# Shaping a minibinder for an archaeal nucleotidyltransferase domain

The target is a polymerase beta nucleotidyltransferase domain-containing protein from the TACK group of archaea, possibly just one domain of it.

Target sequence: MLKYSTGENPVARKIMLNNVLPRLRALFNEMKGVKVEILFGSIARDGASSHDVDIALLGEENLLYLGYVVSKVAEALGISEDQVDVVSMNQCNPILLSRILGEGVLIKGVNP

The site spans a helix running through target P94 to E103, strands carrying K35, L58 and L106, and neighbouring loops. The 65-residue binder meets it mainly with its first helix and second strand.

Starting binder: MPRRRRRREIIDIGPEESLNEAIAIVLALRAWRYRQQGVPVDVDIDEDVVEFRAGDETVIVRRRR

The predicted pose of the binder on its target:
Amino acid sequence: MLKYSTGENPVARKIMLNNVLPRLRALFNEMKGVKVEILFGSIARDGASSHDVDIALLGEENLLYLGYVVSKVAEALGISEDQVDVVSMNQCNPILLSRILGEGVLIKGVNP
Amino acid sequence: MPRRRRRREIIDIGPEESLNEAIAIVLALRAWRYRQQGVPVDVDIDEDVVEFRAGDETVIVRRRR
């Protein structure tokens, strides 16, 4: 059964990198305490994601800060918080960090 | 035989410095810039050493003991 007004459409709308990236850059430009932000996962690899937006951060202070970032990202993108996954780069294992660097789309970095 | 296009950089960090933090600060922008140019980025990370390779550039970030 289809629910056009309240349910999902069989052709799921994708979260597009080109739509998301400017909004995230605007958000993180105003956010203190975060030095590096990188999109990774399918949105970075494919330019689109069917559900999740994966973000790696450097500069968070504690776990409550990560929850704050999830909330702000969801608000900025107009999506549910359960679609936003945020990880601390300080807590990434080497395999994940290598993948983030190799496939990630930079939102904000540190210029020398 | 010309070797002038290869570039190797070594960055030492202190024993109390986070390798992951150094990677994010030093390498994230470089990785992105290369990938924007269509240049593949290869990163090998061990406990105290990162080797970043892209184009003719190699960057080694390592923690001192």
């Amino acid at each position: 059964m289809l629910k056009y007004s309240t349910g999902e459409n069989p052709v799921a709308r994708k979260i597009m990198l080109n739509n998301v990236l400017p909004r995230l850059r605007a958000l993180f430009n105003e956010m203190k305490g975060v030095k590096v932000e990188i999109l990774f996962g399918s949105i970075a690899r494919d330019g689109a994601s069917s559900h999740d937006v994966d973000i790696a951060l450097l500069g968070e202070e504690n776990l409550l800060y990560l929850g704050y970032v999830v909330s702000k990202v969801a608000e900025a993108l107009g999506i549910s918080e359960d679609q936003v996954d945020v990880v601390s780069m300080n807590q990434c294992n080497p395999i994940l960090l290598s993948r983030i660097l190799g496939e990630g789309v930079l939102i904000k970095g540190v210029n020398p | 035989m010309p070797r002038r296009r290869r570039r190797r950089e070594i960055i030492d960090i202190g024993p109390e410095e986070s390798l992951n933090e150094a990677i994010a600060i030093v390498l994230a922008l470089r990785a992105w810039r290369y990938r924007q140019q269509g240049v593949p980025v290869d990163v090998d990370i061990d406990e105290d050493v990162v080797e970043f390779r892209a184009g003719d550039e190699t960057v080694i970030v390592r923690r001192r003991r």

Every structure and outcome here is a model's prediction, not a measurement. Each step changes the current lead, the best design so far. Residues belong to the binder unless marked as the target's.

## 1. Positions 35 and 43

How does predicted affinity respond to R35->Y and V43->Y?

It falls sharply, leaving no reliable bound structure. In the starting design, helix residue R35 hydrogen-bonds to the backbone of target G102, E103 and G104, while strand residue V43 rests on target L101. Tyrosine probably cannot reproduce arginine's spread of hydrogen bonds, though either change could be responsible.

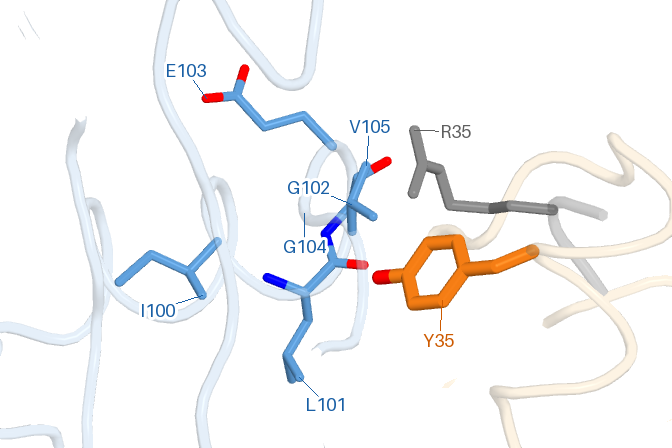
R35->Y overlaid on the earlier pose near target G102, E103 and G104, with the old side chain gray, the new one orange and target residues blue. Throughout, dashed lines are the polar contacts of just the one model drawn; only those that persist from model to model count as bonds in the text.

## 2. Positions 24 and 45

What is the net effect of A24->F and I45->T on predicted binding?

A large net loss, with no dependable placement. A24 sits on the helix against target L58 and M89, where a phenyl ring may not fit. Threonine also brings a hydroxyl to I45's largely nonpolar contact with target P94, L97 and S98.

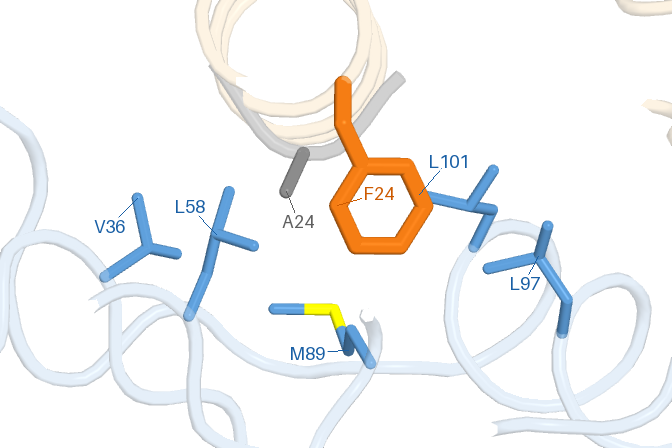
A24->F beside target V36, L58 and M89.

## 3. Positions 21 and 45

Is it true that E21->Y with I45->L is predicted to bind less well than the current lead?

True, far less well, and the binder's position becomes uncertain. E21, on the helix, forms a salt bridge with target K35 and touches target L58. Tyrosine removes that charge, while leucine keeps position 45 hydrophobic but branches differently.

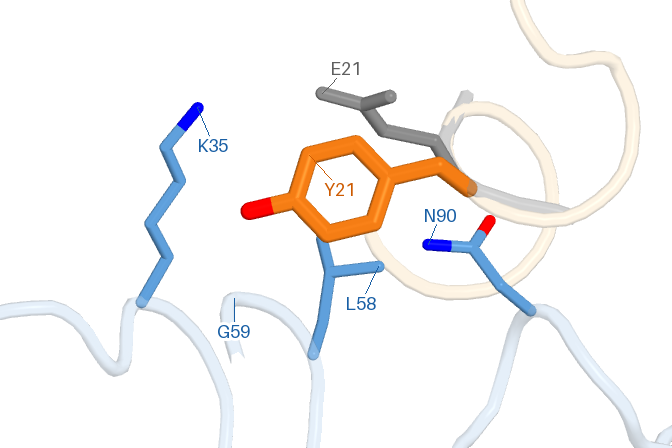
E21->Y overlaid on the earlier pose near target K35 and L58.

## 4. Positions 21 and 32

What happens to predicted affinity with E21->W and W32->V?

It drops steeply, and no convincing complex emerges. Tryptophan cannot form a salt bridge with target K35. Further along the helix, valine offers much less surface than W32, which lies against target V105 and L106. Their effects cannot be separated.

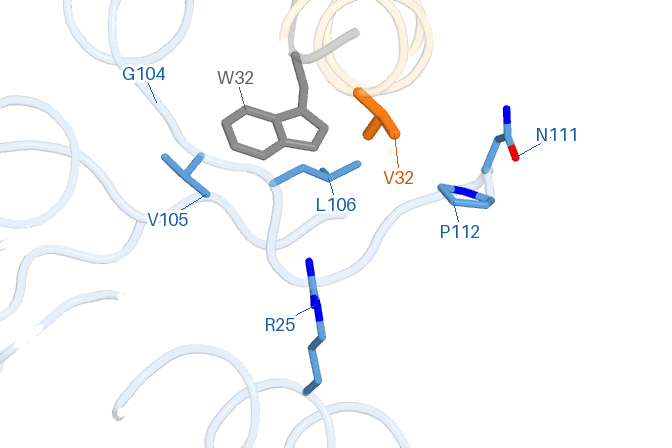
W32->V beside target V105 and L106.

## 5. Positions 21 and 25

What do E21->D and I25->L do to predicted binding overall?

They bring a large loss and no trustworthy binding mode. Aspartate keeps the charge but may be too short to reach target K35. Leucine reshapes the helix side chain that meets target L58 and V110. Similar chemistry need not mean a similar fit.

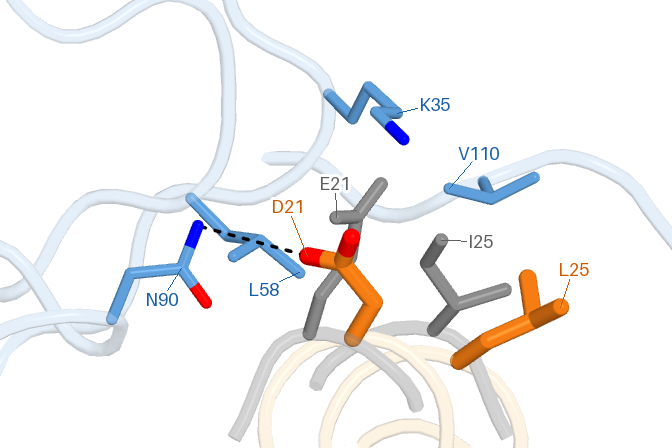
E21->D and I25->L near target K35, L58 and V110.

## 6. Positions 29 and 43

With L29->F and V43->R, is the binder expected to bind less well than the current lead?

Yes, much less well, with no settled placement. Helix residue L29 touches target L106 and N111, and phenylalanine adds bulk there. Arginine puts a long, charged chain where V43 meets target L101, plausibly a poor match for that hydrocarbon.

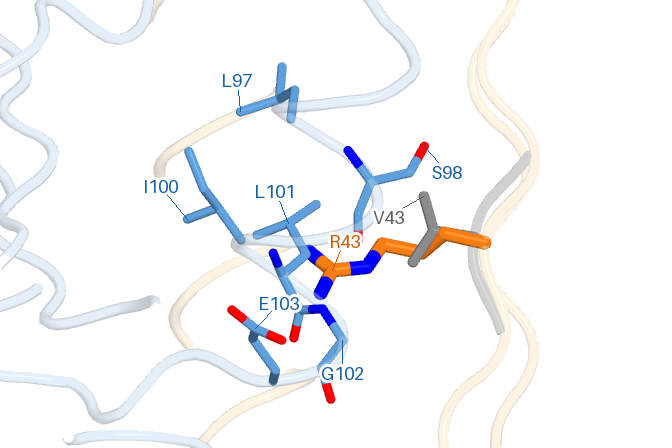
V43->R overlaid on the earlier pose near target S98, L101 and G102.

## 7. Positions 21 and 23

How does predicted affinity change with E21->M and I23->K?

It falls a long way, and the bound arrangement is unresolved. Methionine has glutamate's reach but no charge for target K35. Lysine introduces a charge where helix residue I23 nestles against target L97 and L101, which could be costly to bury.

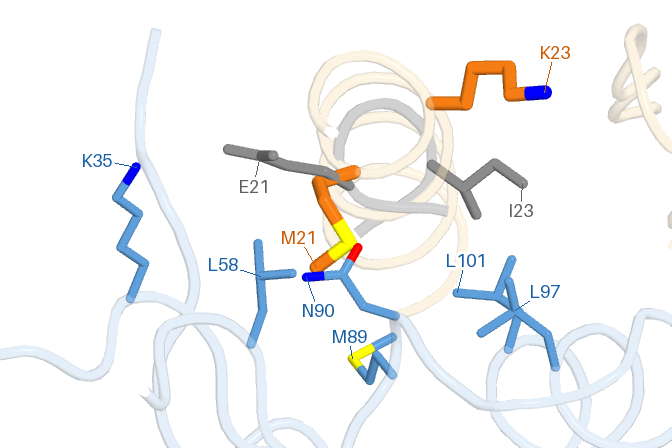
E21->M and I23->K overlaid on the earlier pose near target K35, L97 and L101.

## 8. Positions 18 and 24

What is the net effect of S18->N and A24->V on predicted binding?

A net gain, and this variant becomes the current lead. In the loop before the helix, N18 hydrogen-bonds to the backbone of target N90, the residue S18 also bonded. V24 keeps alanine's contacts with target L58 and M89 and adds target V36, although I23 loses target L101. Valine may fill a space too small for phenylalanine, but N18 could share the credit.

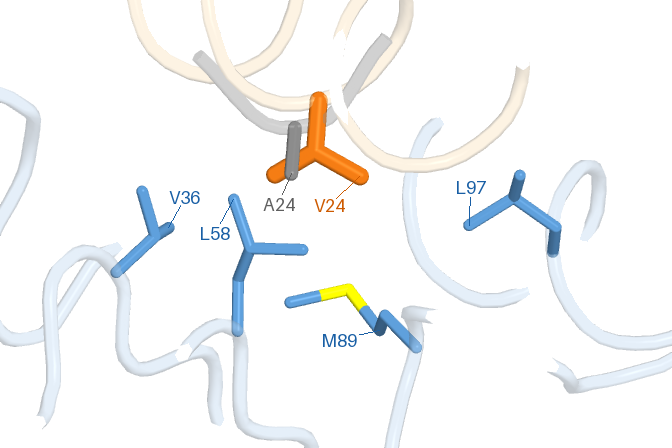
A24->V among target V36, L58 and M89.

## 9. Positions 18 and 21

Is it true that N18->D with E21->L is predicted to bind less well than the current lead?

True, by a wide margin, and no credible complex forms. Aspartate lacks the amide hydrogens that N18 may donate to the backbone of target N90. Leucine gives up the salt bridge to target K35.

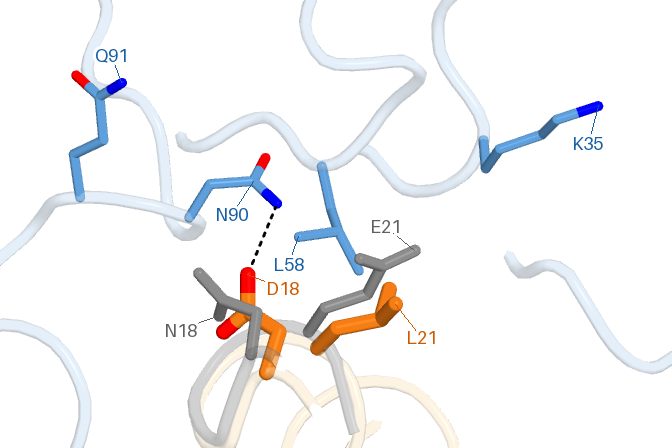
E21->L and N18->D near target K35, L58 and N90.

## 10. Positions 29 and 32

How does predicted affinity respond to L29->D and W32->D?

It rises, and both changes are carried forward. L29 only grazes target L106 by now, whereas D29 hydrogen-bonds to the backbone of target N111. D32 gives up tryptophan's contact with target V105 but still touches target L106 and bonds to its backbone. Carboxylates accept hydrogen bonds from backbone NH groups, which may suit this edge better than hydrophobic bulk.

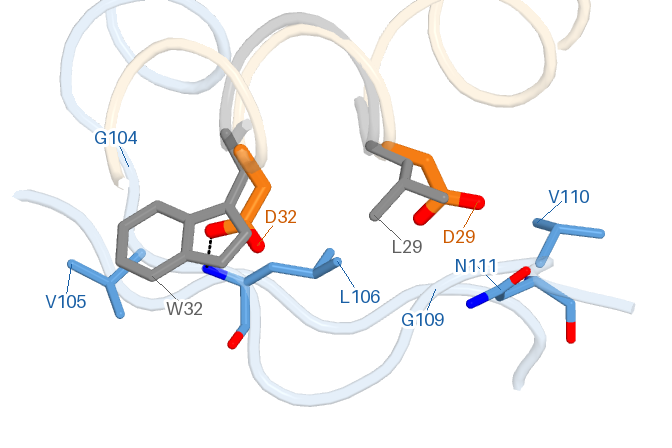
W32->D and L29->D near target V105, L106 and N111.

## 11. Positions 32 and 45

What do D32->E and I45->V do to predicted binding overall?

They cause a net loss. E32 keeps the bond and contact with target L106. V45 still meets target P94, L97 and S98, and its backbone gains a hydrogen bond to target S98. These contacts do not explain the decline.

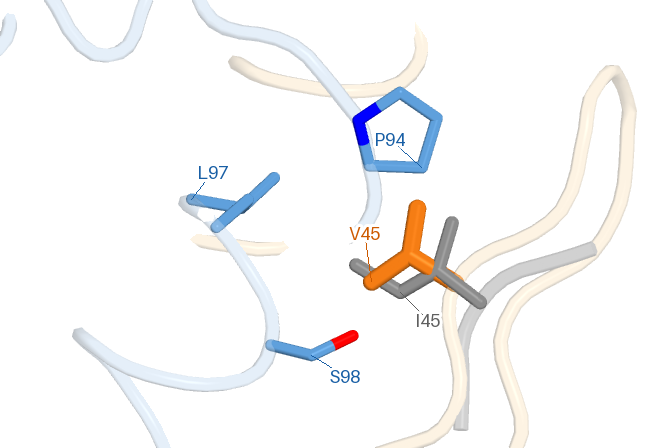
I45->V beside target P94, L97 and S98.

## 12. Positions 28 and 41

With A28->I and V41->K, is the binder expected to bind less well than the current lead?

No, it is predicted to bind better, and it takes over as the current lead. On the helix, A28 hardly reaches the target, while I28 settles against target V36 and I38. In a loop, V41 only brushes target L101 and G102, while K41 hydrogen-bonds to their backbones and rests on the glycine. Lysine's positive tip plausibly suits the carbonyls at this end of the target helix.

D29 also gains contact with target G109 and V110, bonding to the latter's backbone, while R35 stops packing against target G102 and E103. Neither change is tested alone.

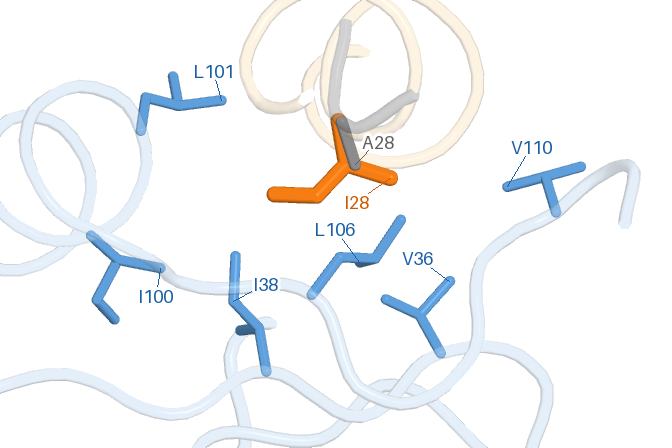
A28->I beside target V36 and I38.

## 13. Positions 25 and 32

What happens to predicted affinity with I25->L and D32->S?

It falls sharply. L25 touches target L58 as isoleucine does, but S32 loses the backbone bond to target L106, and D29 slips from target G109 and V110. R35 gains backbone bonds to target A44 and E103, evidently without compensating. Serine may be too short to anchor this edge.

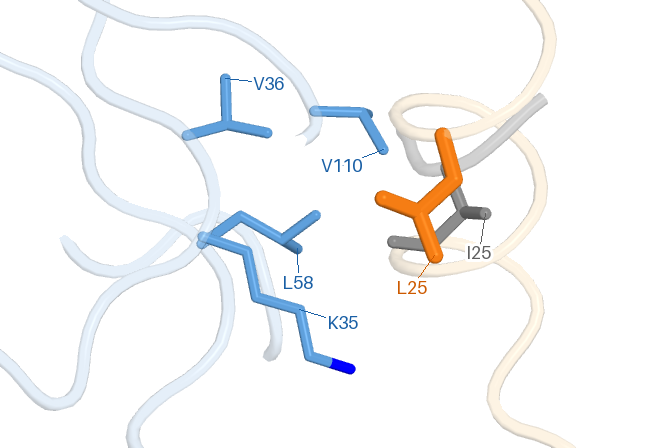
I25->L near target V36, L58 and V110.

## 14. Positions 20 and 35

What is the net effect of N20->S and R35->I on predicted binding?

A large net loss, with the binder no longer reliably placed. Early in the helix, N20 hydrogen-bonds to the backbone of target M89 and C92, a span serine is unlikely to bridge. At the far end, isoleucine's side chain cannot replace R35's bond to the backbone of target G104.

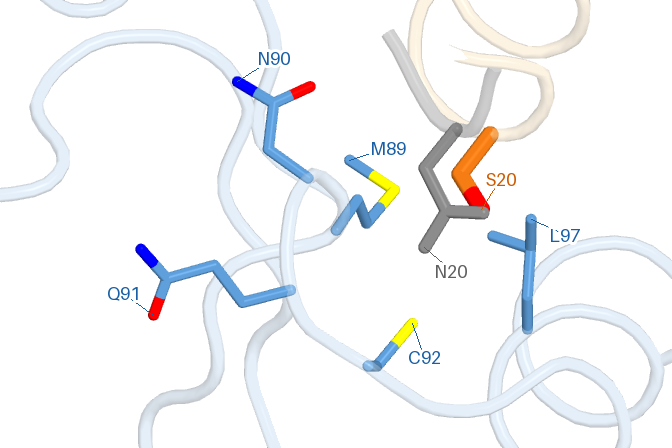
N20->S near target M89, N90 and C92.

## 15. Positions 31 and 45

Is it true that A31->L with I45->V is predicted to bind less well than the current lead?

True, far less well. Helix residue L31 meets target L101 as alanine does, and L27 and F52 join it there. However, V45 keeps only target P94, I23 loses target L97, I28 loses target I38 and D29 loses target G109. The larger leucine may shift the binder, since V45 keeps its partners in step 11.

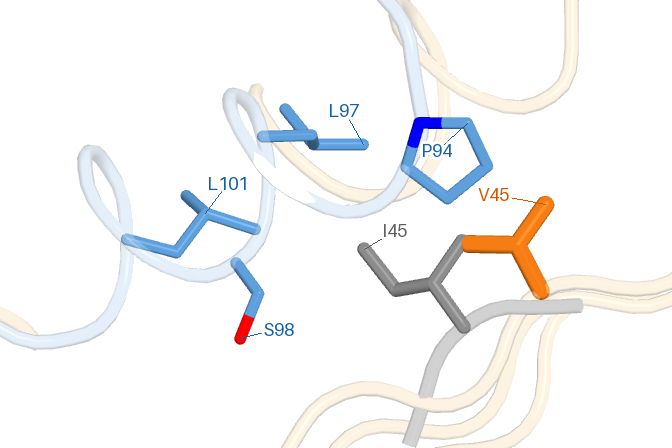
I45->V near target P94, L97, S98 and L101.

## 16. Positions 41 and 43

How does predicted affinity change with K41->Y and V43->Y?

It drops steeply. Y41 bonds to the backbone of target G102 but no longer to that of target L101. Y43 touches target L101 but loses valine's contact with target S98. I23 also leaves target L97, and D29 loses packing against target G109 and V110, suggesting that the rings disturb the wider fit.

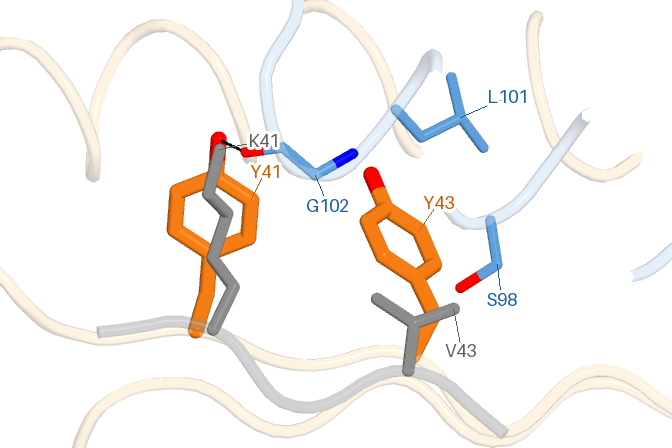
K41->Y and V43->Y near target S98, L101 and G102.

## 17. Positions 21 and 43

What do E21->V and V43->Y do to predicted binding overall?

They give a net loss. V21 touches target L58 and N90 but forfeits the salt bridge to target K35. Y43 gains a backbone bond to target L101 and contact with target G102, yet leaves target S98. D29 and A31 also lose packing. The new contacts apparently do not repay these losses.

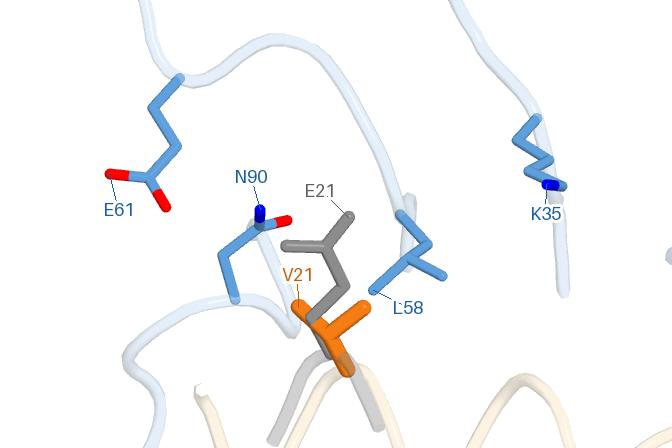
E21->V near target K35, L58 and N90.

## What the target wants from a binder

The best design comes from step 12 and carries S18->N, A24->V, A28->I, L29->D, W32->D and V41->K. It is predicted to bind far better than the start, with a confidently modelled interface.

Final binder: MPRRRRRREIIDIGPEENLNEAIVIVLIDRADRYRQQGVPKDVDIDEDVVEFRAGDETVIVRRRR

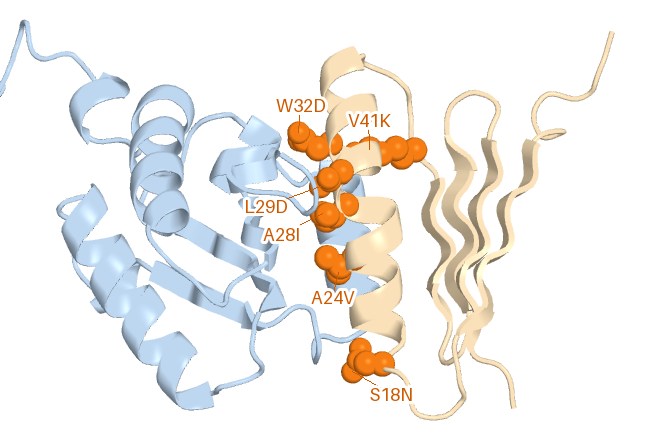
The final complex, with the target pale blue, the binder pale orange and side chains that differ from the start as orange spheres.

The predictions favor a centre of modest aliphatic side chains. V24, I25 and I28 cover target V36, I38, L58 and M89, while I23, A31, V43 and I45 line the target helix from P94 to L101.

Around that centre, they favor polar side chains that reach the target's backbone: N18 and N20 for the target loop from M89 to C92, R35 and K41 for the end of the target helix, and D29 and D32 for target L106, V110 and N111. E21 supplies the salt bridge to target K35.

Because changes come in pairs, single-position lessons remain inferences. Still, every variant that replaces E21, I25, R35, V43 or I45 fares worse. The predictions argue against new aromatic rings, charges in the hydrophobic centre, and swaps that shorten or remove the side chains bonding to the target's backbone.